A nanobody against a CesT family chaperone from Mailhella

An exposed phenylalanine stands out on the strands that form this binding site, with methionine, leucine and tyrosine nearby and charged side chains around them. The target is a CesT family type III secretion system chaperone from Mailhella, possibly a single domain of it, and the binder is a 118-residue nanobody. All structures and binding outcomes here are a model's predictions, and none has been measured.

Target sequence: MLEHEIEAFGRRIGLESLSFSPEGLVRLDIANIGSFYLEKAEDNGRGEILAYLSAPLPEHDTAAVRRLLALCDYRRGLPMPLAAGFFSGRGMLLTRMEEEKVTAASLENALRFLADLMHGA

Starting nanobody: QVQLVQSGGGLVQAGGSLRLSCAASVRIRRLFIVGWYRQAPGKQRELVADIIGREEIRYADSGKGRFTISRDNAKNTVYLQMNRLKPEDTAVYYCHAVYFRDRFEEAWGQGTQVTVSS

Here is the predicted structure of the unmutated complex.
């Protein structure tokens, strides 16, 4: 069950009672990484989980903004789907998963994937 | 395609108040970022306030302590309450949203004039 996997993911990162809000959102503020979100969505009638990370990125740092937006170059062969955006002085990275395939491990992998890309690992 | 329709604005004397409204064509809870920008004649468009991730609120220094951003999910509407207005607040105010469908996209409202007379 999705909610069980969310709770298990929370425990793997040191939280006891992680759950979706009534609006269908999980939010985590992670020091030195950013704000990580899980959101329930649908794609063609199938349940989907959007996982995304938002972090401050100064607008005047044009090289960093260009690097962020270039991460979606399809030639990179990424292990997960990726969307990137830059809005209001924040960089945004998003991946998506089929709800029925979500596990605590896949959520942790999504967090690491987005965090590594956002911060240049 | 998300549509943002603005209302409110107008002429007010310095020290007065105005409330701007922005109605979205989708549920507001589906917007990753929603907020307000403004542009005075001859100046660049600048952030006024936004709500990020449905909970994090940012205010630009120019309006901090005087402006309040809020939202009403039932009405699919975001508000900017502007108090103690100054002539320097005179600008066209734009509603702005960021959302995701197949990619990150943004939408802008049509703009509303706010004029603060001394």
């Amino acid at each position: 069950m999705l909610e069980h996997e969310i709770e298990a993911f929370g425990r793997r990162i040191g939280l006891e009672s992680l759950s979706f809000s009534p609006e269908g959102l999980v939010r985590l503020d992670i020091a030195n990484i950013g704000s990580f979100y899980l959101e329930k969505a649908e794609d063609n009638g199938r349940g989907e989980i959007l996982a995304y990370l938002s972090a401050p990125l100064p607008e005047h740092d044009t090289a960093a903004v260009r690097r962020l937006l270039a991460l979606c170059d399809y030639r990179r062969g990424l292990p997960m789907p990726l969307a990137a955006g830059f809005f209001s002085g924040r960089g945004m990275l998003l991946t998506r998963m089929e709800e029925e395939k979500v596990t605590a491990a896949s959520l942790e992998n999504a967090l690491r994937f987005l965090a590594d890309l956002m911060h240049g690992a | 395609q998300v549509q943002l329709v603005q209302s409110g604005g107008g002429l007010v004397q310095a020290g007065g108040s105005l409330r701007l409204s922005c109605a979205a064509s989708v549920r507001i809870r589906r917007l990753f970022i929603v907020g307000w920008y403004r542009q005075a004649p001859g100046k660049q468009r600048e952030l006024v306030a936004d709500i990020i991730g449905r909970e994090e609120i940012r205010y630009a220094d120019s309006g901090k302590g005087r402006f309040t951003i809020s939202r009403d999910n039932a009405k699919n509407t975001v508000y900017l309450q502007m108090n103690r207005l100054k002539p320097e607040d005179t600008a066209v105010y734009y509603c702005h949203a960021v959302y995701f469908r197949d990619r990150f996209e943004e939408a802008w409202g049509q703009g509303t004039q706010v004029t603060v007379s001394s």

Numbering runs sequentially along each chain and follows no antibody scheme. At the start, the binder's Phe32 in CDR1 and its Phe100 and Phe104 in CDR3 cover a hydrophobic patch that includes target Phe87, Met92 and Leu94. CDR2 faces the target's charged Arg27, Glu39 and Arg90. Each variant is made from, and compared with, the best design so far, called the baseline.

R29F+R30N, in CDR1, ranks about level with the baseline and is not kept. Binder Arg29 hydrogen-bonds to the backbone of target Glu23, whereas Phe29 rests against Glu23 and Leu25. Asn30 draws closer to target Glu39, and binder Ile33 leaves target Met92. These gains and losses may cancel.

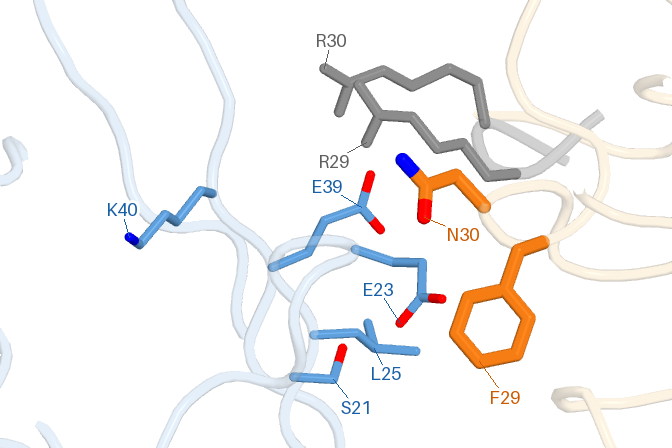
R29F+R30N near target Glu23, Leu25 and Glu39, with old side chains gray, new ones orange and target residues blue. These views use one predicted model apiece and draw its polar contacts as dashes; the text goes by what most predictions agree on, which may be fewer bonds.

E56W, in CDR2, is a predicted loss. Binder Glu56 forms salt bridges with target Arg27 and Arg90, and with tryptophan the model cannot place the nanobody reliably. A large ring may fit poorly between those arginines.

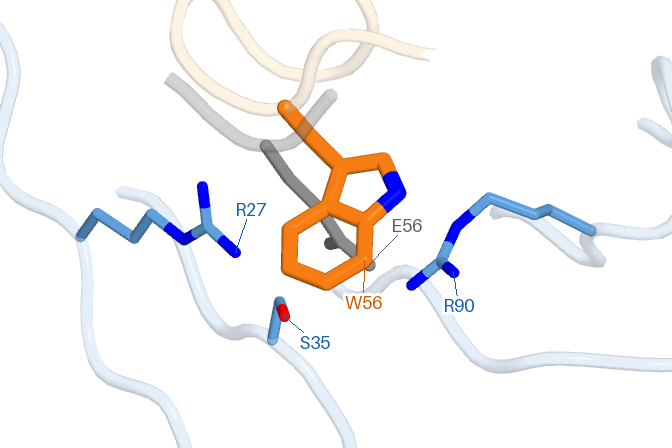
E56W with target Arg27, Ser35 and Arg90.

F100W, in CDR3, ranks worse. Binder Phe100 lies against target Ala83, Leu94 and Arg96, while the variant has no dependable predicted arrangement. The double ring may be too large for this spot.

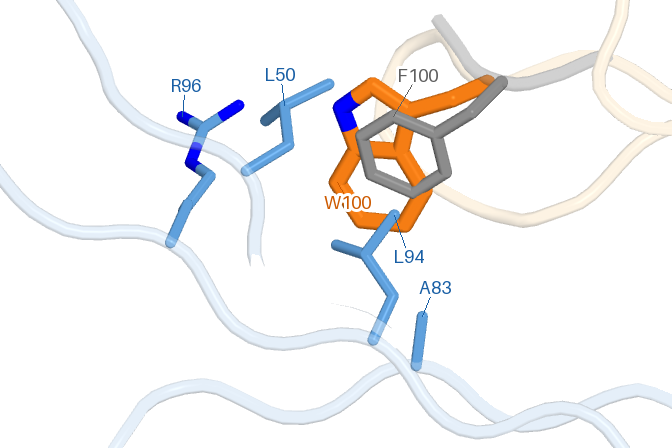
F100W with target Leu50, Ala83, Leu94 and Arg96.

E56Q leaves the ranking about unchanged and is set aside. The neutral amide gives up both salt bridges and only grazes the target, while binder Ile33 gains contact with target Phe87. The charge at position 56 therefore seems dispensable, which points to bulk as tryptophan's problem.

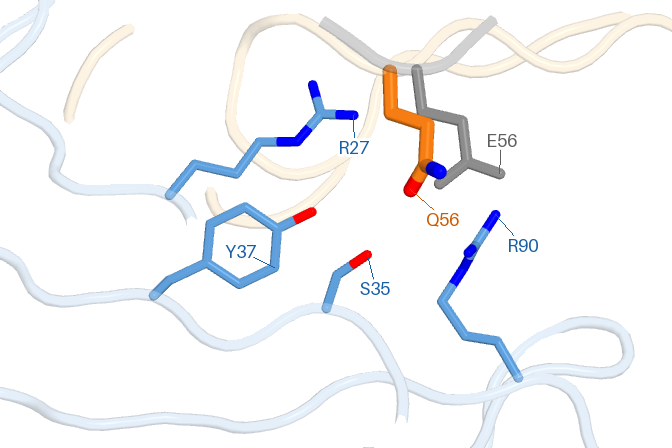
E56Q with target Arg27, Ser35, Tyr37 and Arg90.

With D50S, in CDR2, the nanobody is less likely to bind, by the model. Binder Asp50 only brushes target Ser88, yet serine leaves the placement of the whole binder uncertain. So slight a contact does not explain the loss.

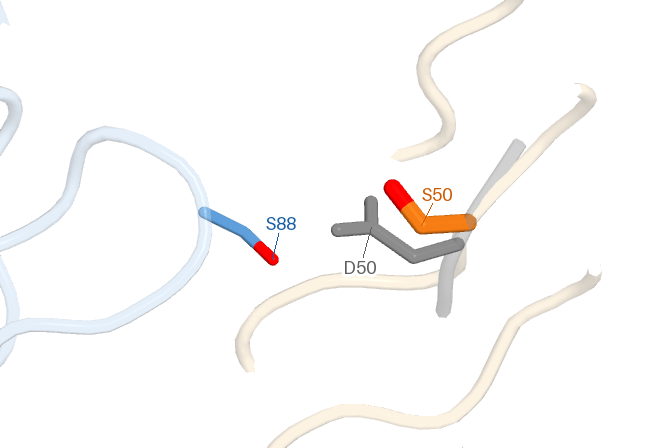
D50S beside target Ser88.

F32Y, in CDR1, is a predicted tie, so Phe32 stays. Both rings lie against target Tyr52, Met92 and Leu94, and the added hydroxyl appears to be tolerated without contributing.

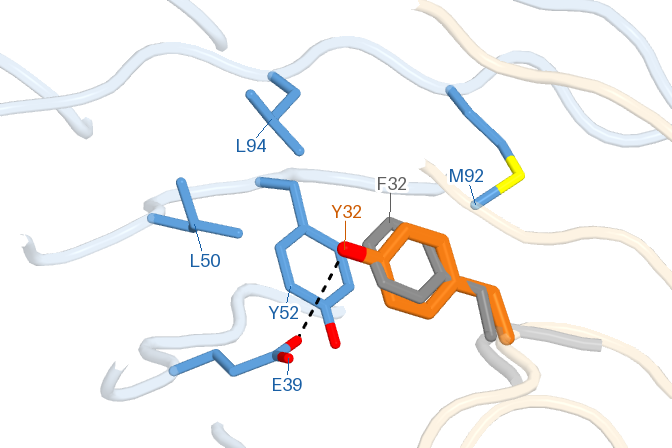
F32Y with target Tyr52, Met92 and Leu94.

I52F, in CDR2, brings a large predicted gain and becomes the baseline. Binder Ile52 contacts only target Arg90. The phenylalanine keeps that contact and also reaches the target's Tyr37, Tyr52, Ser54 and Met92. Meanwhile binder Asp50 gains a salt bridge to target Arg90, and binder Ile33 shifts from target Met92 to Phe87. The flat ring probably covers a partly aromatic surface that the shorter, branched side chain leaves open.

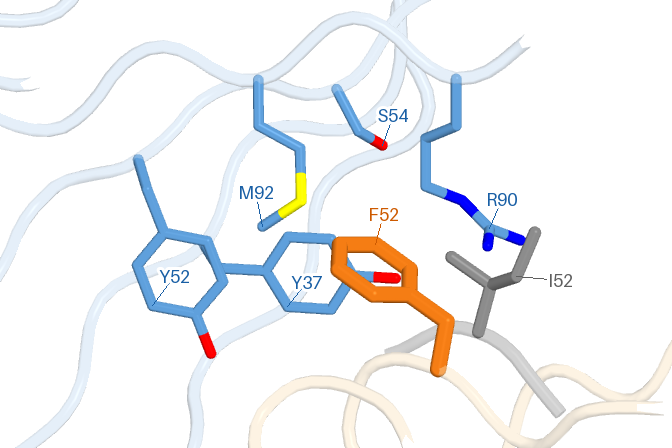
I52F among target Tyr37, Tyr52, Ser54, Arg90 and Met92.

R58K, in CDR2, ranks worse. Binder Arg58 hydrogen-bonds to the backbone of target Ser88 and lies against target Arg90 despite their like charges. Lysine keeps the hydrogen bond but loses the packing. Binder Glu56 also loses its bridge to Arg90, although Asp50 gains a hydrogen bond to Ser88. Arginines can stack through their flat guanidinium groups, which may be why positive charge alone is no substitute.

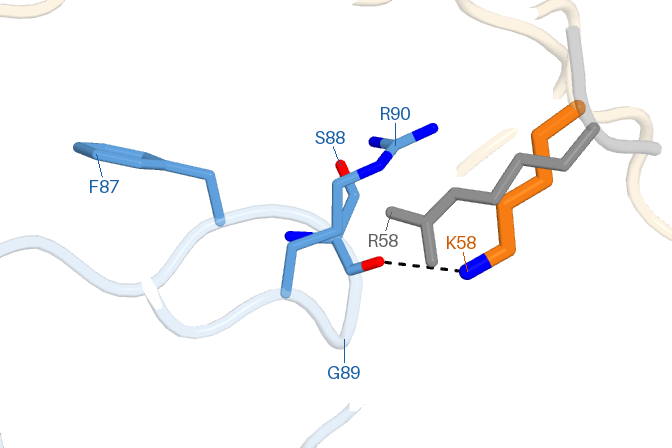
R58K with target Phe87, Ser88 and Arg90.

R29Y makes little predicted difference and is not kept. In this baseline binder Arg29 only skims target Glu23, and tyrosine finds no lasting partner, so the position seems to contribute little.

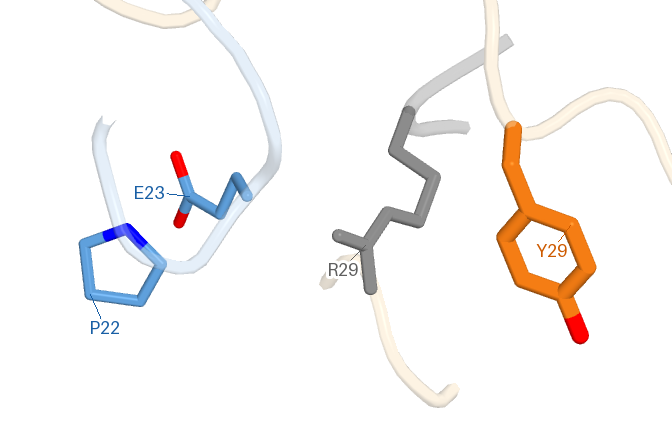
R29Y near target Pro22 and Glu23.

R58A is a large predicted loss. Alanine cannot reach the backbone of target Ser88 and hardly meets Arg90, and binder Glu56 again loses its bridge to Arg90. The order of arginine, then lysine, then alanine suggests that the packing and the hydrogen bond both count.

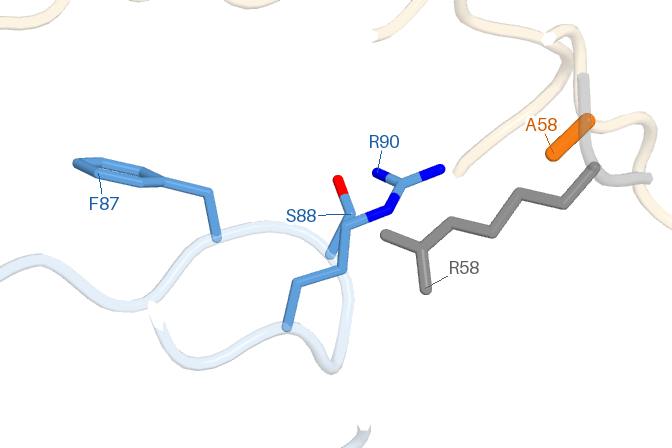
R58A with target Phe87, Ser88 and Arg90.

F104R, in CDR3, makes the nanobody far less likely to bind, by the model. Binder Phe104 sits among target Ala83, Ala84, Phe87, Met92 and Leu94, and with arginine no trustworthy complex emerges. The likely cost is twofold: the ring's packing is lost, and a charge is placed on a surface that offers it no partner.

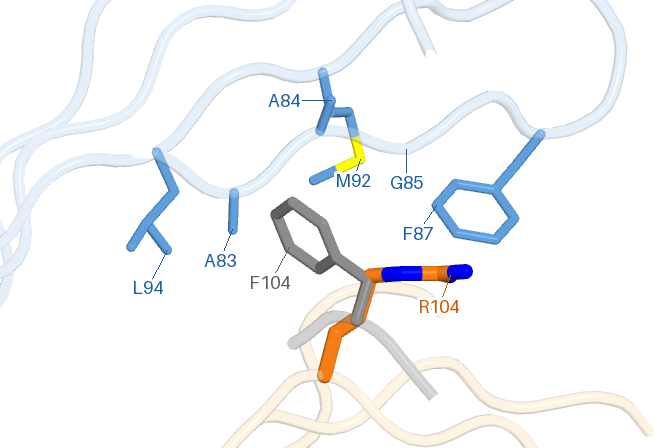
F104R, laid onto the earlier design's pose, with target Ala83, Phe87, Met92 and Leu94.

R29T+F52Y ranks far worse. Binder Thr29 settles against target Glu23. The new tyrosine hydrogen-bonds to target Ser54 but loses contact with the target's own Tyr52. Binder Ile33 leaves target Phe87, and target Arg90 loses both its bridge to Glu56 and its packing with Arg58. This variant alone cannot divide the blame between the two changes.

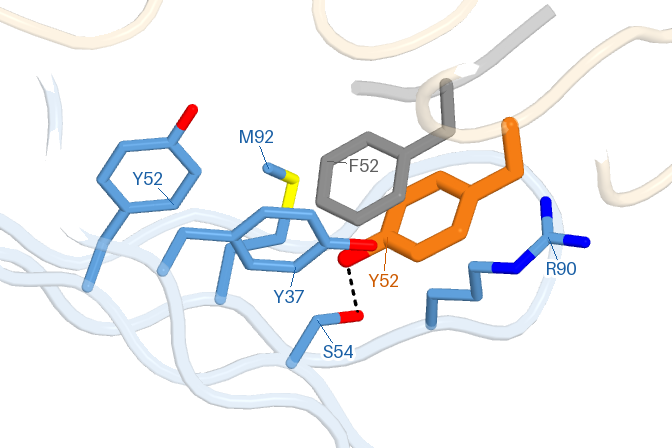
The F52Y change of this pair, with target Tyr37, Tyr52, Ser54, Arg90 and Met92.

For G53L+R103M, in CDR2 and CDR3, the predicted loss is large. Binder Gly53 has only glancing contacts, whereas leucine presses on target Tyr37 and Tyr52. Met103 loses the faint contact that Arg103 makes with target Ala83. The Glu56 bridge and Arg58 packing at target Arg90 disappear too. Leucine may push CDR2 out of position, but neither change is tested alone.

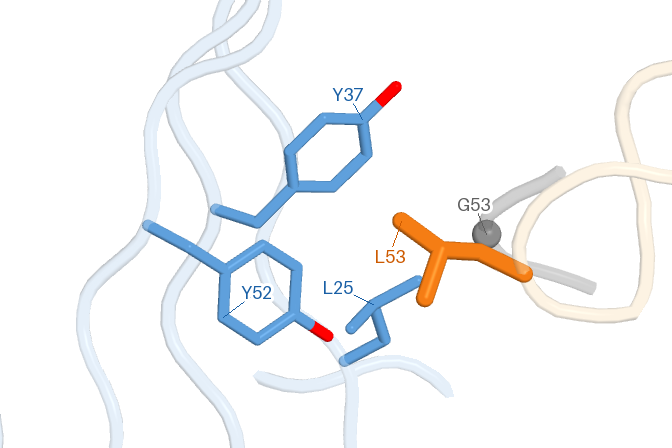
G53L with target Leu25, Tyr37 and Tyr52.

F52Y on its own ranks worse. The hydroxyl again bonds to target Ser54, while the ring parts from target Tyr52 and binder Arg58 stops packing against target Arg90. The new hydrogen bond apparently fails to repay the disturbed packing. The loss is smaller than with R29T+F52Y, which suggests that Thr29 adds a cost in that pair.

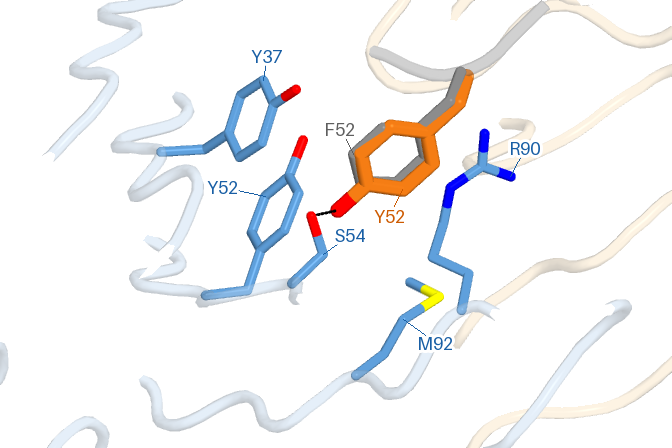
F52Y alone among target Tyr37, Tyr52, Ser54, Arg90 and Met92.

F32P is less likely to bind, by the model. Binder Phe32 covers target Tyr52, Met92 and Leu94, but proline scarcely reaches Met92. Lost packing is a plausible cause, and proline's constrained backbone may also reshape CDR1.

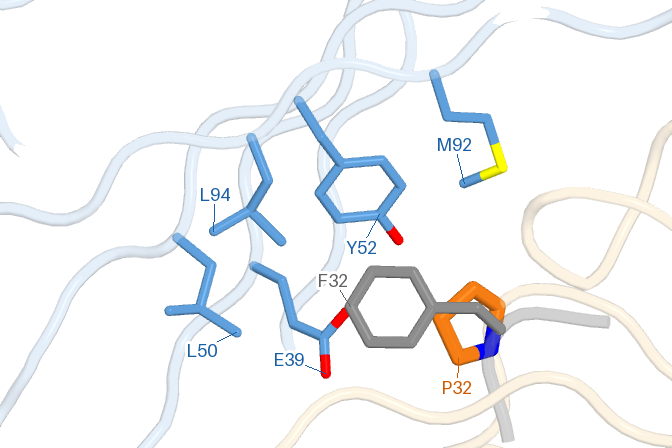
F32P with target Tyr52, Met92 and Leu94.

F100Y is a predicted gain and joins I52F in the baseline. The ring stays on target Ala83 and Leu94 and trades its contact with Arg96 for one with Leu50. A single ring with a polar tip may suit this border between hydrophobic and charged surface, without the bulk of tryptophan.

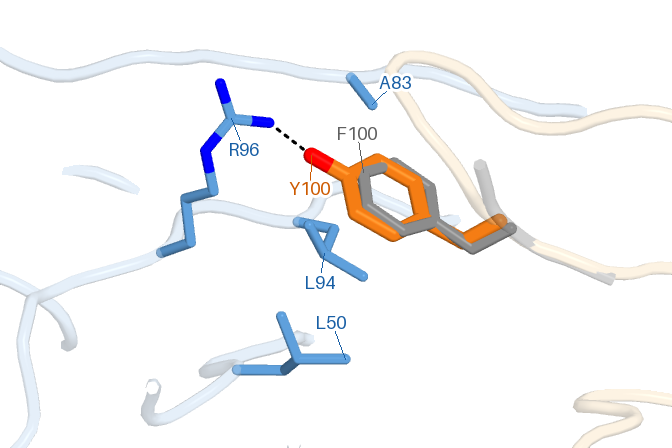
F100Y with target Leu50, Ala83, Leu94 and Arg96.

F32I+G53A ranks better, and both changes are kept. Binder Ile32 holds on to target Tyr52 but gives up Met92 and Leu94. Where Gly53 only brushes target Leu25, Ala53 rests on target Tyr37. A methyl group may fill a gap too tight for leucine, though the gain cannot be assigned to either change separately.

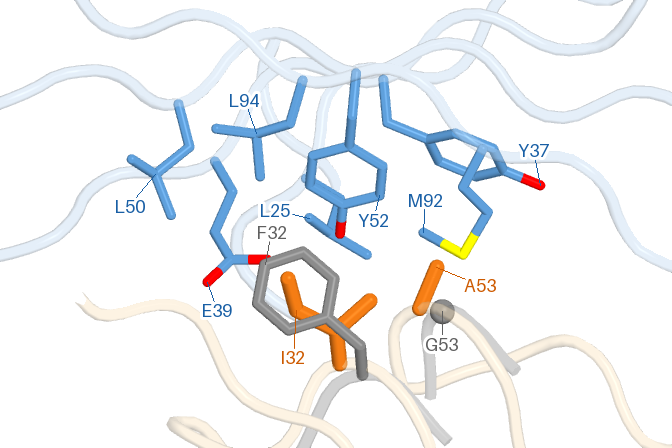
F32I+G53A with target Leu25, Tyr37, Tyr52, Met92 and Leu94.

The best design overall carries F32I+I52F+G53A+F100Y. It ranks far better than the starting nanobody, and its interface is predicted with confidence.

Final nanobody: QVQLVQSGGGLVQAGGSLRLSCAASVRIRRLIIVGWYRQAPGKQRELVADIFAREEIRYADSGKGRFTISRDNAKNTVYLQMNRLKPEDTAVYYCHAVYYRDRFEEAWGQGTQVTVSS

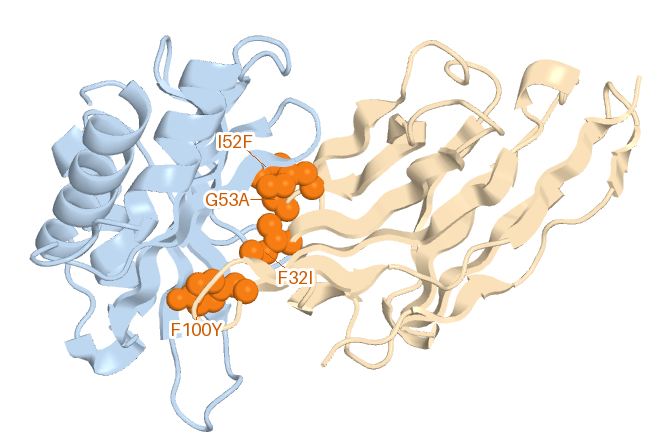
The whole final complex, with the target pale blue, the binder pale orange and the side chains that differ from the start as orange spheres.

Against this target, the predictions favor single aromatic rings at three binder positions. Phe52 spans target Tyr37, Tyr52, Ser54, Arg90 and Met92, and outranks both isoleucine and tyrosine. Phe104 covers the hydrophobic patch around target Phe87, Met92 and Leu94. Tyr100 lies on target Leu50, Ala83 and Leu94, and in the final complex it also hydrogen-bonds to Arg96. Beside these, binder position 32 appears to need a side chain that reaches target Tyr52, and position 53 a small one, with Ile32 and Ala53 favored as a pair.

Around that core, the predictions favor keeping binder Arg58, which ends up bonded to the backbone of target Phe87 and Ser88, and binder Asp50, which pairs with target Arg90. Position 56 accepts glutamate or glutamine in the starting design. The final model also has salt bridges from binder Arg30, Arg54, Arg71 and Asp102 to target Asp43, Glu39, Glu23 and Arg96 respectively, though no variant isolates their worth. By the model, the things to avoid are tryptophan at 56 or 100, arginine at 104, proline at 32, and new contacts that come at the expense of the CDR2 packing around target Arg90.